User: The target is a winged helix-turn-helix transcriptional regulator from Klebsiella.

Target sequence: MEETGKTAAGKSPLSSKNEILSGCQAQTIFNHITSKWGVKTIIVLMQGELRFSQLKRHLHNITDRMLIKTLHELEEDGLICREFNETERNKAFYSLSSEGNELAVILKSVTEWVQSFSTRSS

Starting nanobody, numbered sequentially along the chain: EVQLVESGGGLVQTGGSLRLSCTASGSGPFGATVGWYRQVPGTQYELVAGIASGGRIKYEDSVKGRFTISRDNAKNTLYLQMNSLKPEDTGMYYCAGSFPGYADNSWGQGTQVTVSS

The two are predicted to dock like this:
């Protein structure tokens, strides 16, 4: 099926796709960084490393489950780092990776653009 | 709940070596962040060695050059190779690790390391 369809309709993947990006990994990362809590988490961490409880306070109304999920996704993506606390064996700190800092600057610019745009409309 | 089991502790003379191992009992793979802590009774826990997200390795100053942390993802096992042991290395050693779905690290009951002069 796919091999036959590929030969006869070699252009069909381009014409049938609604995706901005190609590749499963790129699409997955895009979904994480454009999500409500993904964007906010990345931007909040621009201020420096934070513990889970500090992140939760900055991310008003996020549930524990949602914050845990968001942190896990961003860590798997390589955008944040989980660090050990030197003396509290069961506590971890979260910070932006080098790549996460690059992305955070971009995302912050998007939020600034939205803020400016929304003010012009009112 | 995740259960971690340390092994490889024991009594060794100054200058000797030990290799600690840590496995997760009945749980999935370790996450990216793993490490070893130690405690002499009546003192604070201290981080001995850790592997943070992205593979960065951190050692407590007094063990640098003597201890090596490593992990084997195929065996889901964390190791601490301890060389050139000194009496001040004596203590209870605990592994700690991150796991998917948990905000905080899990850790075990520890393995005793005793270094005699």
């Amino acid at each position: 099926m796919e091999e036959t369809g590929k030969t006869a309709a070699g252009k069909s993947p381009l014409s049938s796709k609604n995706e901005i990006l190609s590749g499963c990994q790129a699409q997955t990362i895009f979904n994480h960084i454009t999500s409500k809590w993904g964007v906010k988490t990345i931007i909040v961490l621009m201020q420096g490393e934070l513990r889970f409880s500090q992140l939760k306070r900055h991310l008003h109304n996020i549930t524990d489950r949602m914050l845990i999920k968001t942190l896990h996704e961003l860590e798997e993506d390589g955008l944040i780092c989980r660090e050990f606390n030197e003396t509290e064996r069961n506590k971890a700190f979260y910070s932006l990776s080098s790549e996460g800092n690059e992305l955070a600057v971009i995302l912050k610019s998007v939020t600034e653009w939205v803020q400016s745009f929304s003010t012009r409309s009112s | 709940e995740v259960q971690l089991v340390e092994s490889g502790g024991g009594l060794v003379q100054t200058g000797g070596s030990l290799r600690l191992s840590c496995t997760a009992s009945g749980s999935g793979p370790f996450g990216a962040t793993v490490g070893w802590y130690r405690q002499v009774p009546g003192t604070q826990y201290e981080l001995v060695a850790g592997i943070a997200s992205g593979g960065r390795i951190k050692y407590e100053d007094s063990v640098k050059g003597r201890f090596t942390i490593s992990r084997d993802n195929a065996k889901n096992t964390l190791y601490l190779q301890m060389n050139s042991l000194k009496p001040e290395d004596t203590g209870m050693y605990y592994c700690a690790g991150s796991f998917p779905g948990y905000a905080d690290n899990s850790w075990g009951q520890g393995t005793q390391v005793t270094v005699s002069s």

Advisor: All structures and outcomes here are computed, so each verdict reflects a predicted interface rather than a measurement.

User: What does T33W/R56G/P100G/D104L do to the starting design?

Advisor: It comes out far behind in the prediction, with no reliable pose. The binder's T33 had rested against target R82 and F84, and its P100 against H72, while its R56 and D104 formed salt bridges with target E83 and K91. Losing both charge pairs may matter, but the four swaps can't be separated. The start remains the working design.

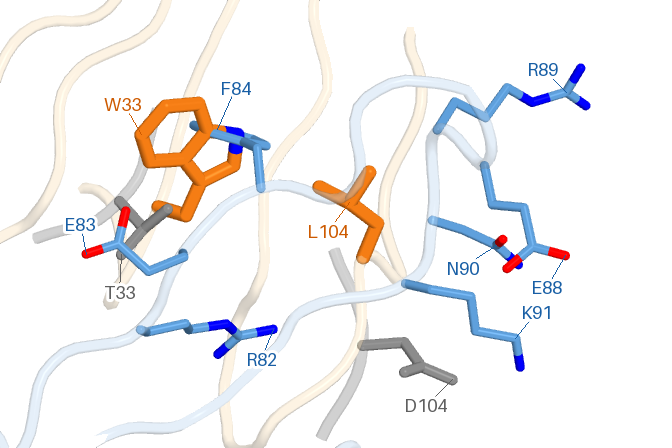
T33W and D104L, laid onto the earlier pose near target R82, F84 and K91, with old side chains gray, new ones orange and target residues blue. Here and below, any dashes link polar atoms that lie close in one sampled model; the discussion ignores those that don't recur across predictions.

User: And T33A/G50D/S53K/N105H?

Advisor: The modelled interface deteriorates, and the binder's placement becomes uncertain. Its S53 and N105 had hydrogen-bonded to target E75 and R82, respectively. Those bonds are at risk, and D50 may put a charge beside the target's hydrophobic F84. The set is dropped.

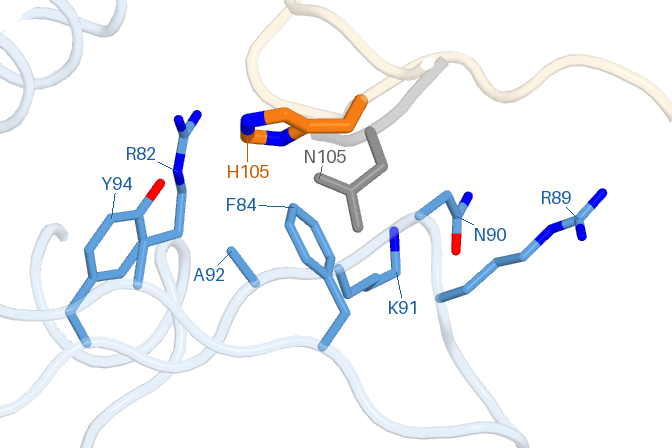
N105H near target R82, F84 and N90.

User: How does G101S/D104I in CDR3 fare?

Advisor: It is computed to be strongly unfavorable, leaving no dependable pose. The binder's G101 only grazed target I68, whereas D104 paired with target K91. Isoleucine cannot make that salt bridge, so it is the likelier cause.

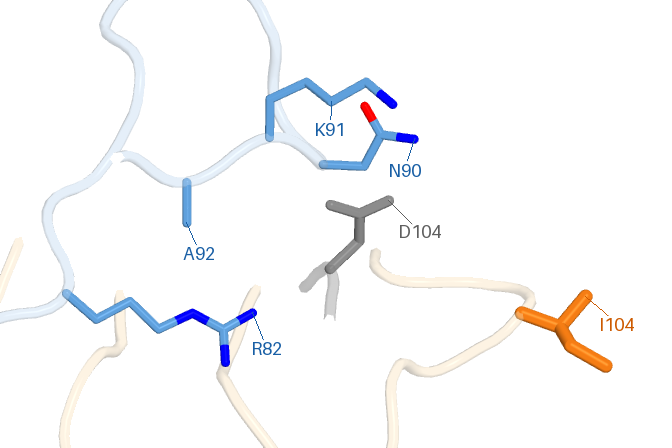
D104I, laid onto the earlier pose near target R82 and K91.

User: What about A52R in CDR2?

Advisor: The prediction is essentially unchanged. Alanine only brushed target R82 and E83, while arginine reaches E83 and forms a salt bridge. That brings no clear gain, so the swap isn't kept.

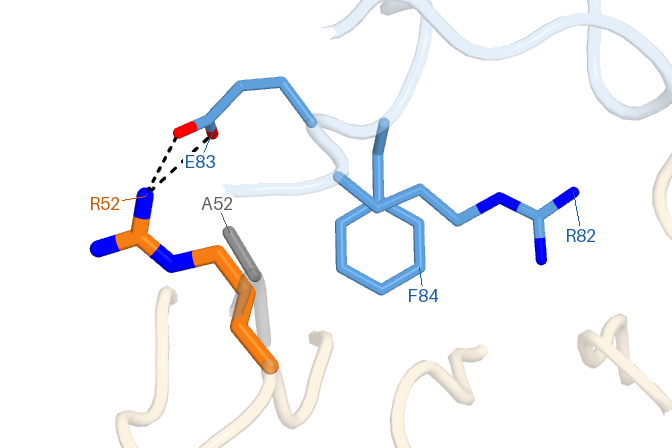
A52R beside target R82, E83 and F84.

User: And G101V?

Advisor: It comes out level and is left aside. Valine, like glycine, hardly reaches target I68. This tolerance adds to the suspicion of D104I in the earlier pair.

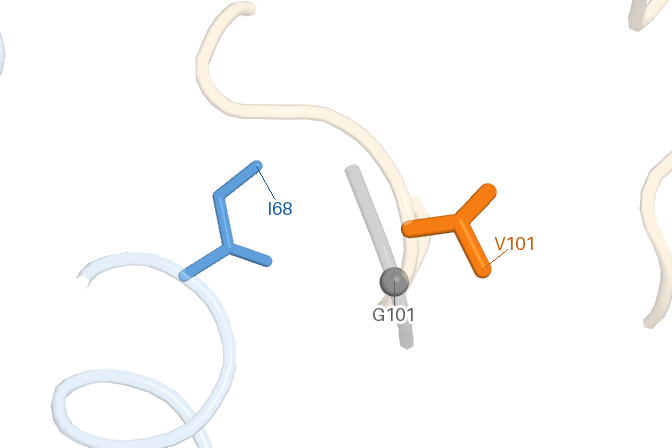
G101V near target I68.

User: What happens with I51P/S98A?

Advisor: The pair is predicted to diminish binding sharply, and no pose is trustworthy. The binder's I51 had minimal contact with target F84, and its S98 lay against target R82. Proline could distort the strand leading into CDR2, though losing the serine hydroxyl may also count.

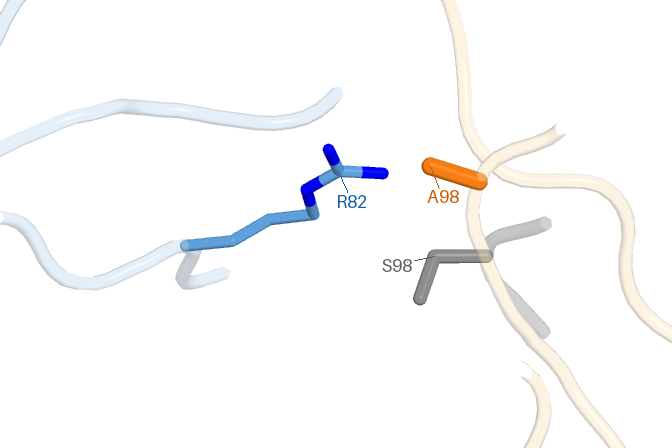
S98A beside target R82.

User: How about G35I/G101R?

Advisor: The modelled interface deteriorates badly, without a settled pose. These binder glycines just skimmed target F84 and I68, respectively. Isoleucine may crowd F84, or arginine may be poorly tolerated where valine fit. The start is still the working design.

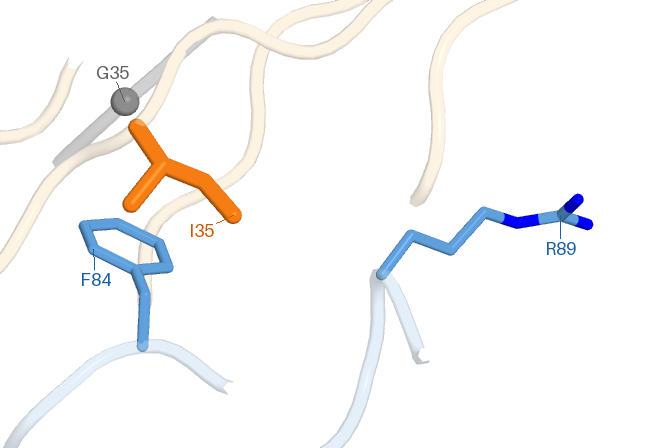
G35I, laid onto the earlier pose near target F84 and R89.

User: What does A103P/N105W do?

Advisor: It comes out ahead and becomes the working design. The binder's P103 retains alanine's packing against target F52 and I68, and its backbone bonds to target R82 and Y94. W105 gives up asparagine's hydrogen bond to R82 but spreads across target R82, E83, F84, N90 and A92, also bonding to the E83 backbone. The pose shifts, bringing binder A32 against target E75 and E76. Broader packing and a stiffer loop could both contribute.

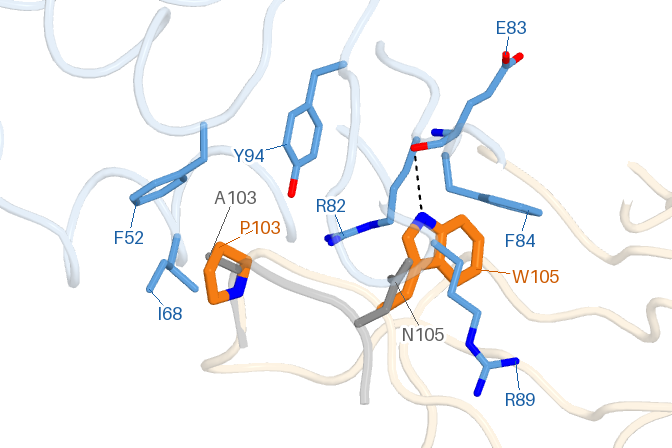
N105W and A103P among target F52, I68, R82, F84 and Y94.

User: And P100Y on that background?

Advisor: It is predicted to boost binding. Proline was by now scarcely touching target H72. Tyrosine lies against target H72 and E76 and hydrogen-bonds to E76, so a ring with a polar tip seems to suit this helix surface. Y100 is carried forward.

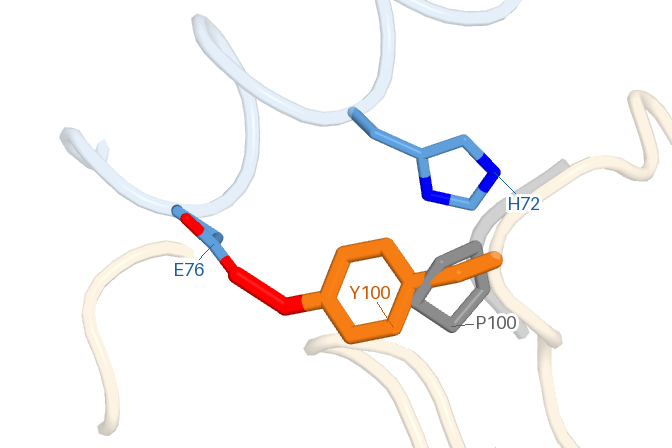
P100Y beside target H72 and E76.

User: What about Y59F?

Advisor: The modelled interface holds steady. Neither side chain at this CDR2 position makes lasting contact with the target, which probably explains why the hydroxyl is dispensable. Y59 stays.

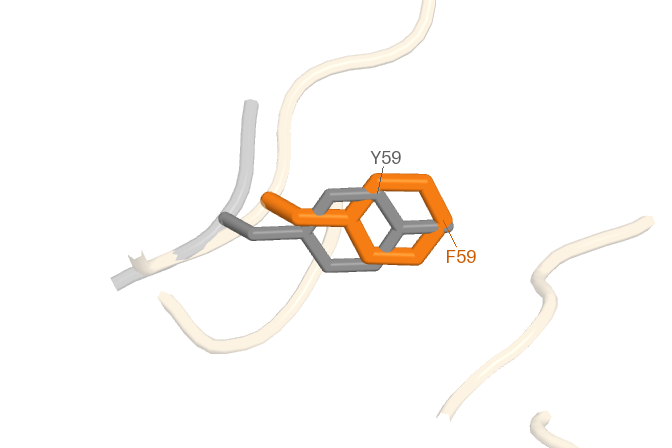
Y59F, with no target residue close enough to be drawn.

User: How does W105L fare?

Advisor: It is computed to be unfavorable. Of tryptophan's broad footprint, leucine retains only target F84, and the bonds to the E83 and N90 backbones disappear. The pose shifts, and binder A32 leaves target E75 and E76. In this setting, leucine apparently can't hold the same arrangement, so W105 stays.

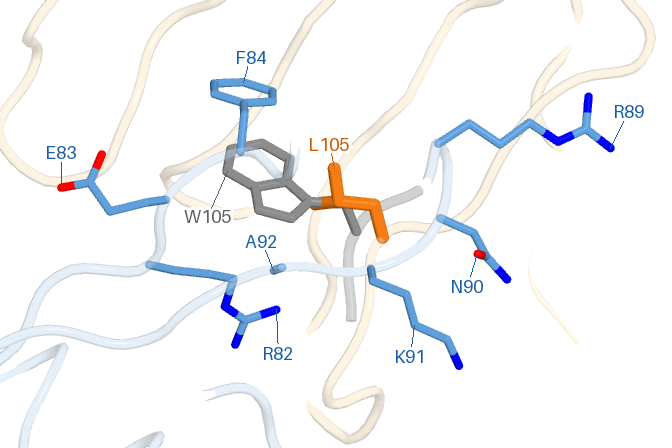
W105L near target R82, E83, F84, N90 and A92.

User: And V34T/W105L together?

Advisor: That falls far behind in the prediction. The binder's L105 reaches only target F84 and A92, and its T34 in CDR1 merely grazes F84, where valine had no steady contact. The pose moves, and CDR2 loses bonds to the target's E75 and I80 backbones. Threonine may deepen the loss by disturbing the binder's own core.

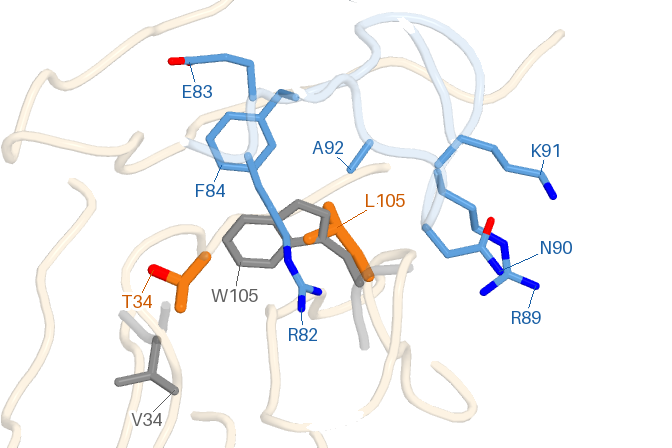
W105L and V34T near target R82, F84 and A92.

User: What does A52R/F99L do?

Advisor: The modelled interface improves, and both swaps join the working design. The binder's R52 forms a salt bridge with target E83 and a hydrogen bond to the R82 backbone, where alanine had no steady contact. Its L99 preserves phenylalanine's backbone bond to target H72. Since A52R alone was neutral on the start, the gain may depend on L99 or on the swaps adopted since.

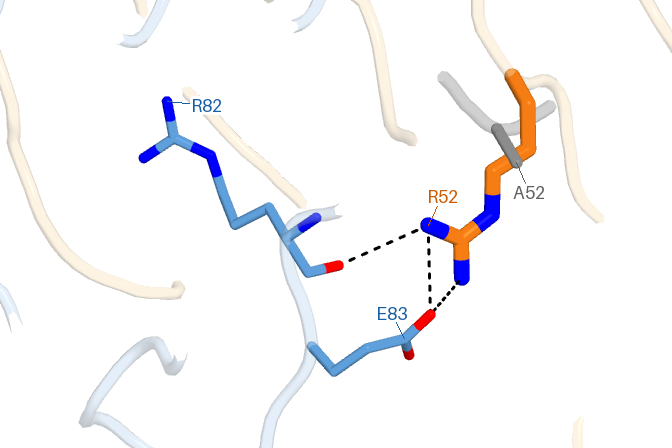
A52R beside target R82 and E83.

User: What about T33R/L99E/P103L/D104T?

Advisor: This set is predicted to diminish binding greatly and yields no convincing pose. It disturbs the binder's T33 bond to target E75, its P103 packing against F52 and I68, and its D104 salt bridge with K91. E99 also brings a negative charge toward an acidic helix. Any of these could be responsible, and none is kept.

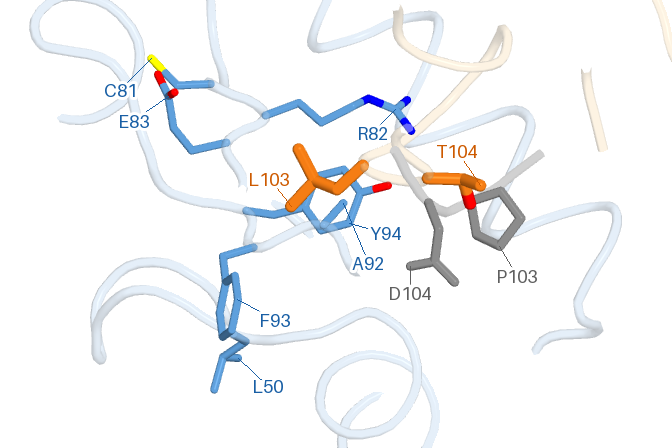
P103L and D104T, laid onto the earlier pose near target R82, A92 and Y94.

User: And S53K/S98W?

Advisor: It lands far behind in the prediction, with the pose unresolved. The binder's S53 sat against target E76 and its S98 against target R82. Lysine might seem a match for glutamate, but one or both sites may lack room for a large side chain. Both serines stay.

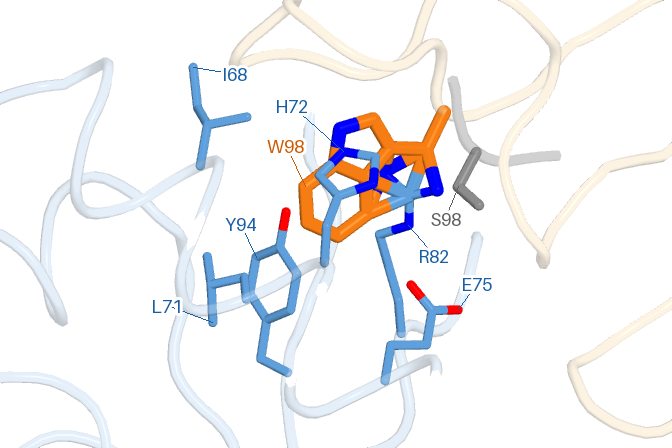
S98W near target H72, E75, R82 and Y94.

User: How does Y100P fare?

Advisor: The reversal is computed to be unfavorable. Proline still contacts target H72 but loses both the packing and the hydrogen bond with E76. Binder R52 also loses its bond to the target's R82 backbone. This supports keeping tyrosine for its reach to E76.

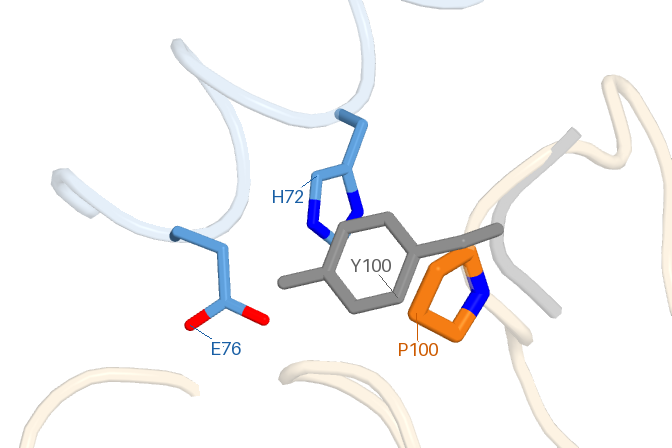
Y100P beside target H72 and E76.

User: What happens with A32H/R52K?

Advisor: The modelled interface deteriorates, so neither is adopted. The binder's H32 adds target H72 to alanine's contacts with E75 and E76, but its Y100 stops hydrogen-bonding to E76. K52 keeps the salt bridge with target E83 while losing the R82 backbone bond. Histidine may crowd the tyrosine, or lysine may be an incomplete substitute for arginine.

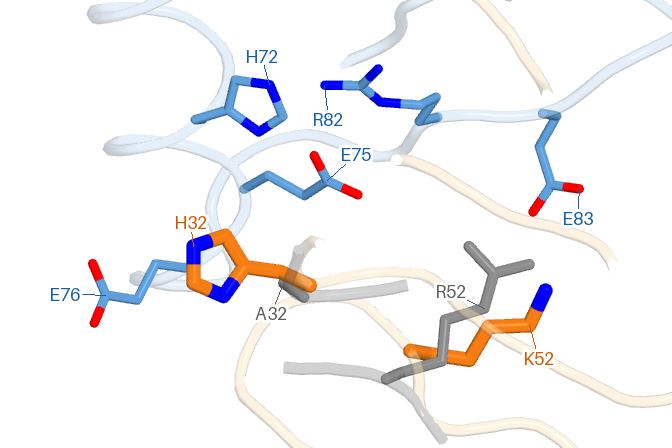
A32H and R52K near target H72, E75, E76, R82 and E83.

User: And P29K/G55R/Y102R/W105L?

Advisor: It comes out ahead in the prediction and becomes the working design. The binder's K29 makes no steady contact, R55 just brushes target E76, and R102 keeps tyrosine's backbone bond to target H72. This time L105 packs against target R82, F84 and A92 and preserves the backbone bond with N90. Binder D104 gains backbone bonds to target R82 and Y94.

Leucine's fit therefore seems to depend on its surroundings. The added positive charges might complement the target's acidic residues, but no single swap can be credited.

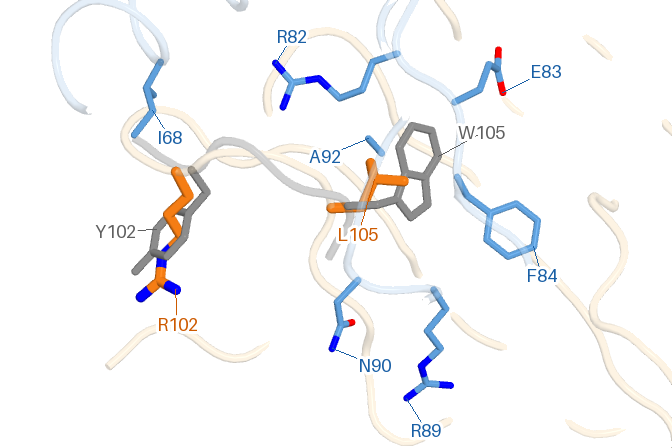
W105L and Y102R near target I68, R82, F84, N90 and A92.

User: Which design is best overall, and what does this target want?

Advisor: That last design is best, far ahead of the start in the prediction and with a confidently modelled interface. It carries P29K/A52R/G55R/F99L/P100Y/Y102R/A103P/N105L.

Final sequence: EVQLVESGGGLVQTGGSLRLSCTASGSGKFGATVGWYRQVPGTQYELVAGIRSGRRIKYEDSVKGRFTISRDNAKNTLYLQMNSLKPEDTGMYYCAGSLYGRPDLSWGQGTQVTVSS

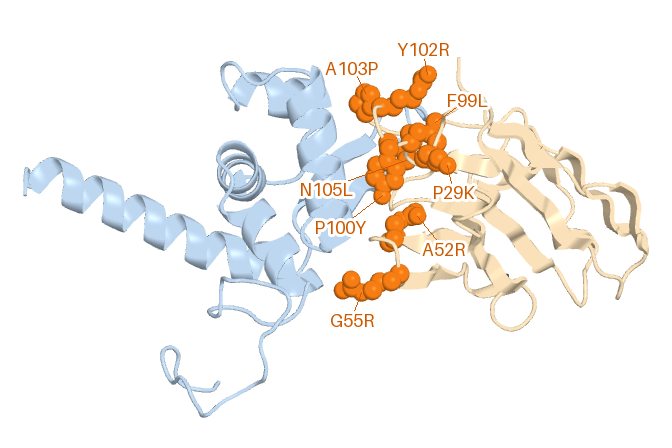
The whole final complex, with the target pale blue, the binder pale orange and side chains that differ from the start as orange spheres.

The predictions favor covering two target surfaces. On the helices, they favor binder Y100 against H72 and E76, the best isolated gain, with a small A32 and hydrogen-bonding T33 at E75, and a compact P103 against F52 and I68.

On the strands and adjoining loop, they favor a hydrophobic binder residue at 105 over target R82, F84 and A92: tryptophan, or leucine only alongside the accompanying swaps. The binder's framework aromatics Y37, Y45 and W107 cover target F84, with the latter two also reaching R89. Binder D104 supplies hydrogen bonds to the target's Y94 and A92 backbone, while binder R52 and R56 pair with target E83 and E99.

The predictions argue against proline at binder position 100. They also caution against replacing D104 or T33, enlarging S53, S98 or G35, and putting proline at 51, although those swaps were only seen in combinations.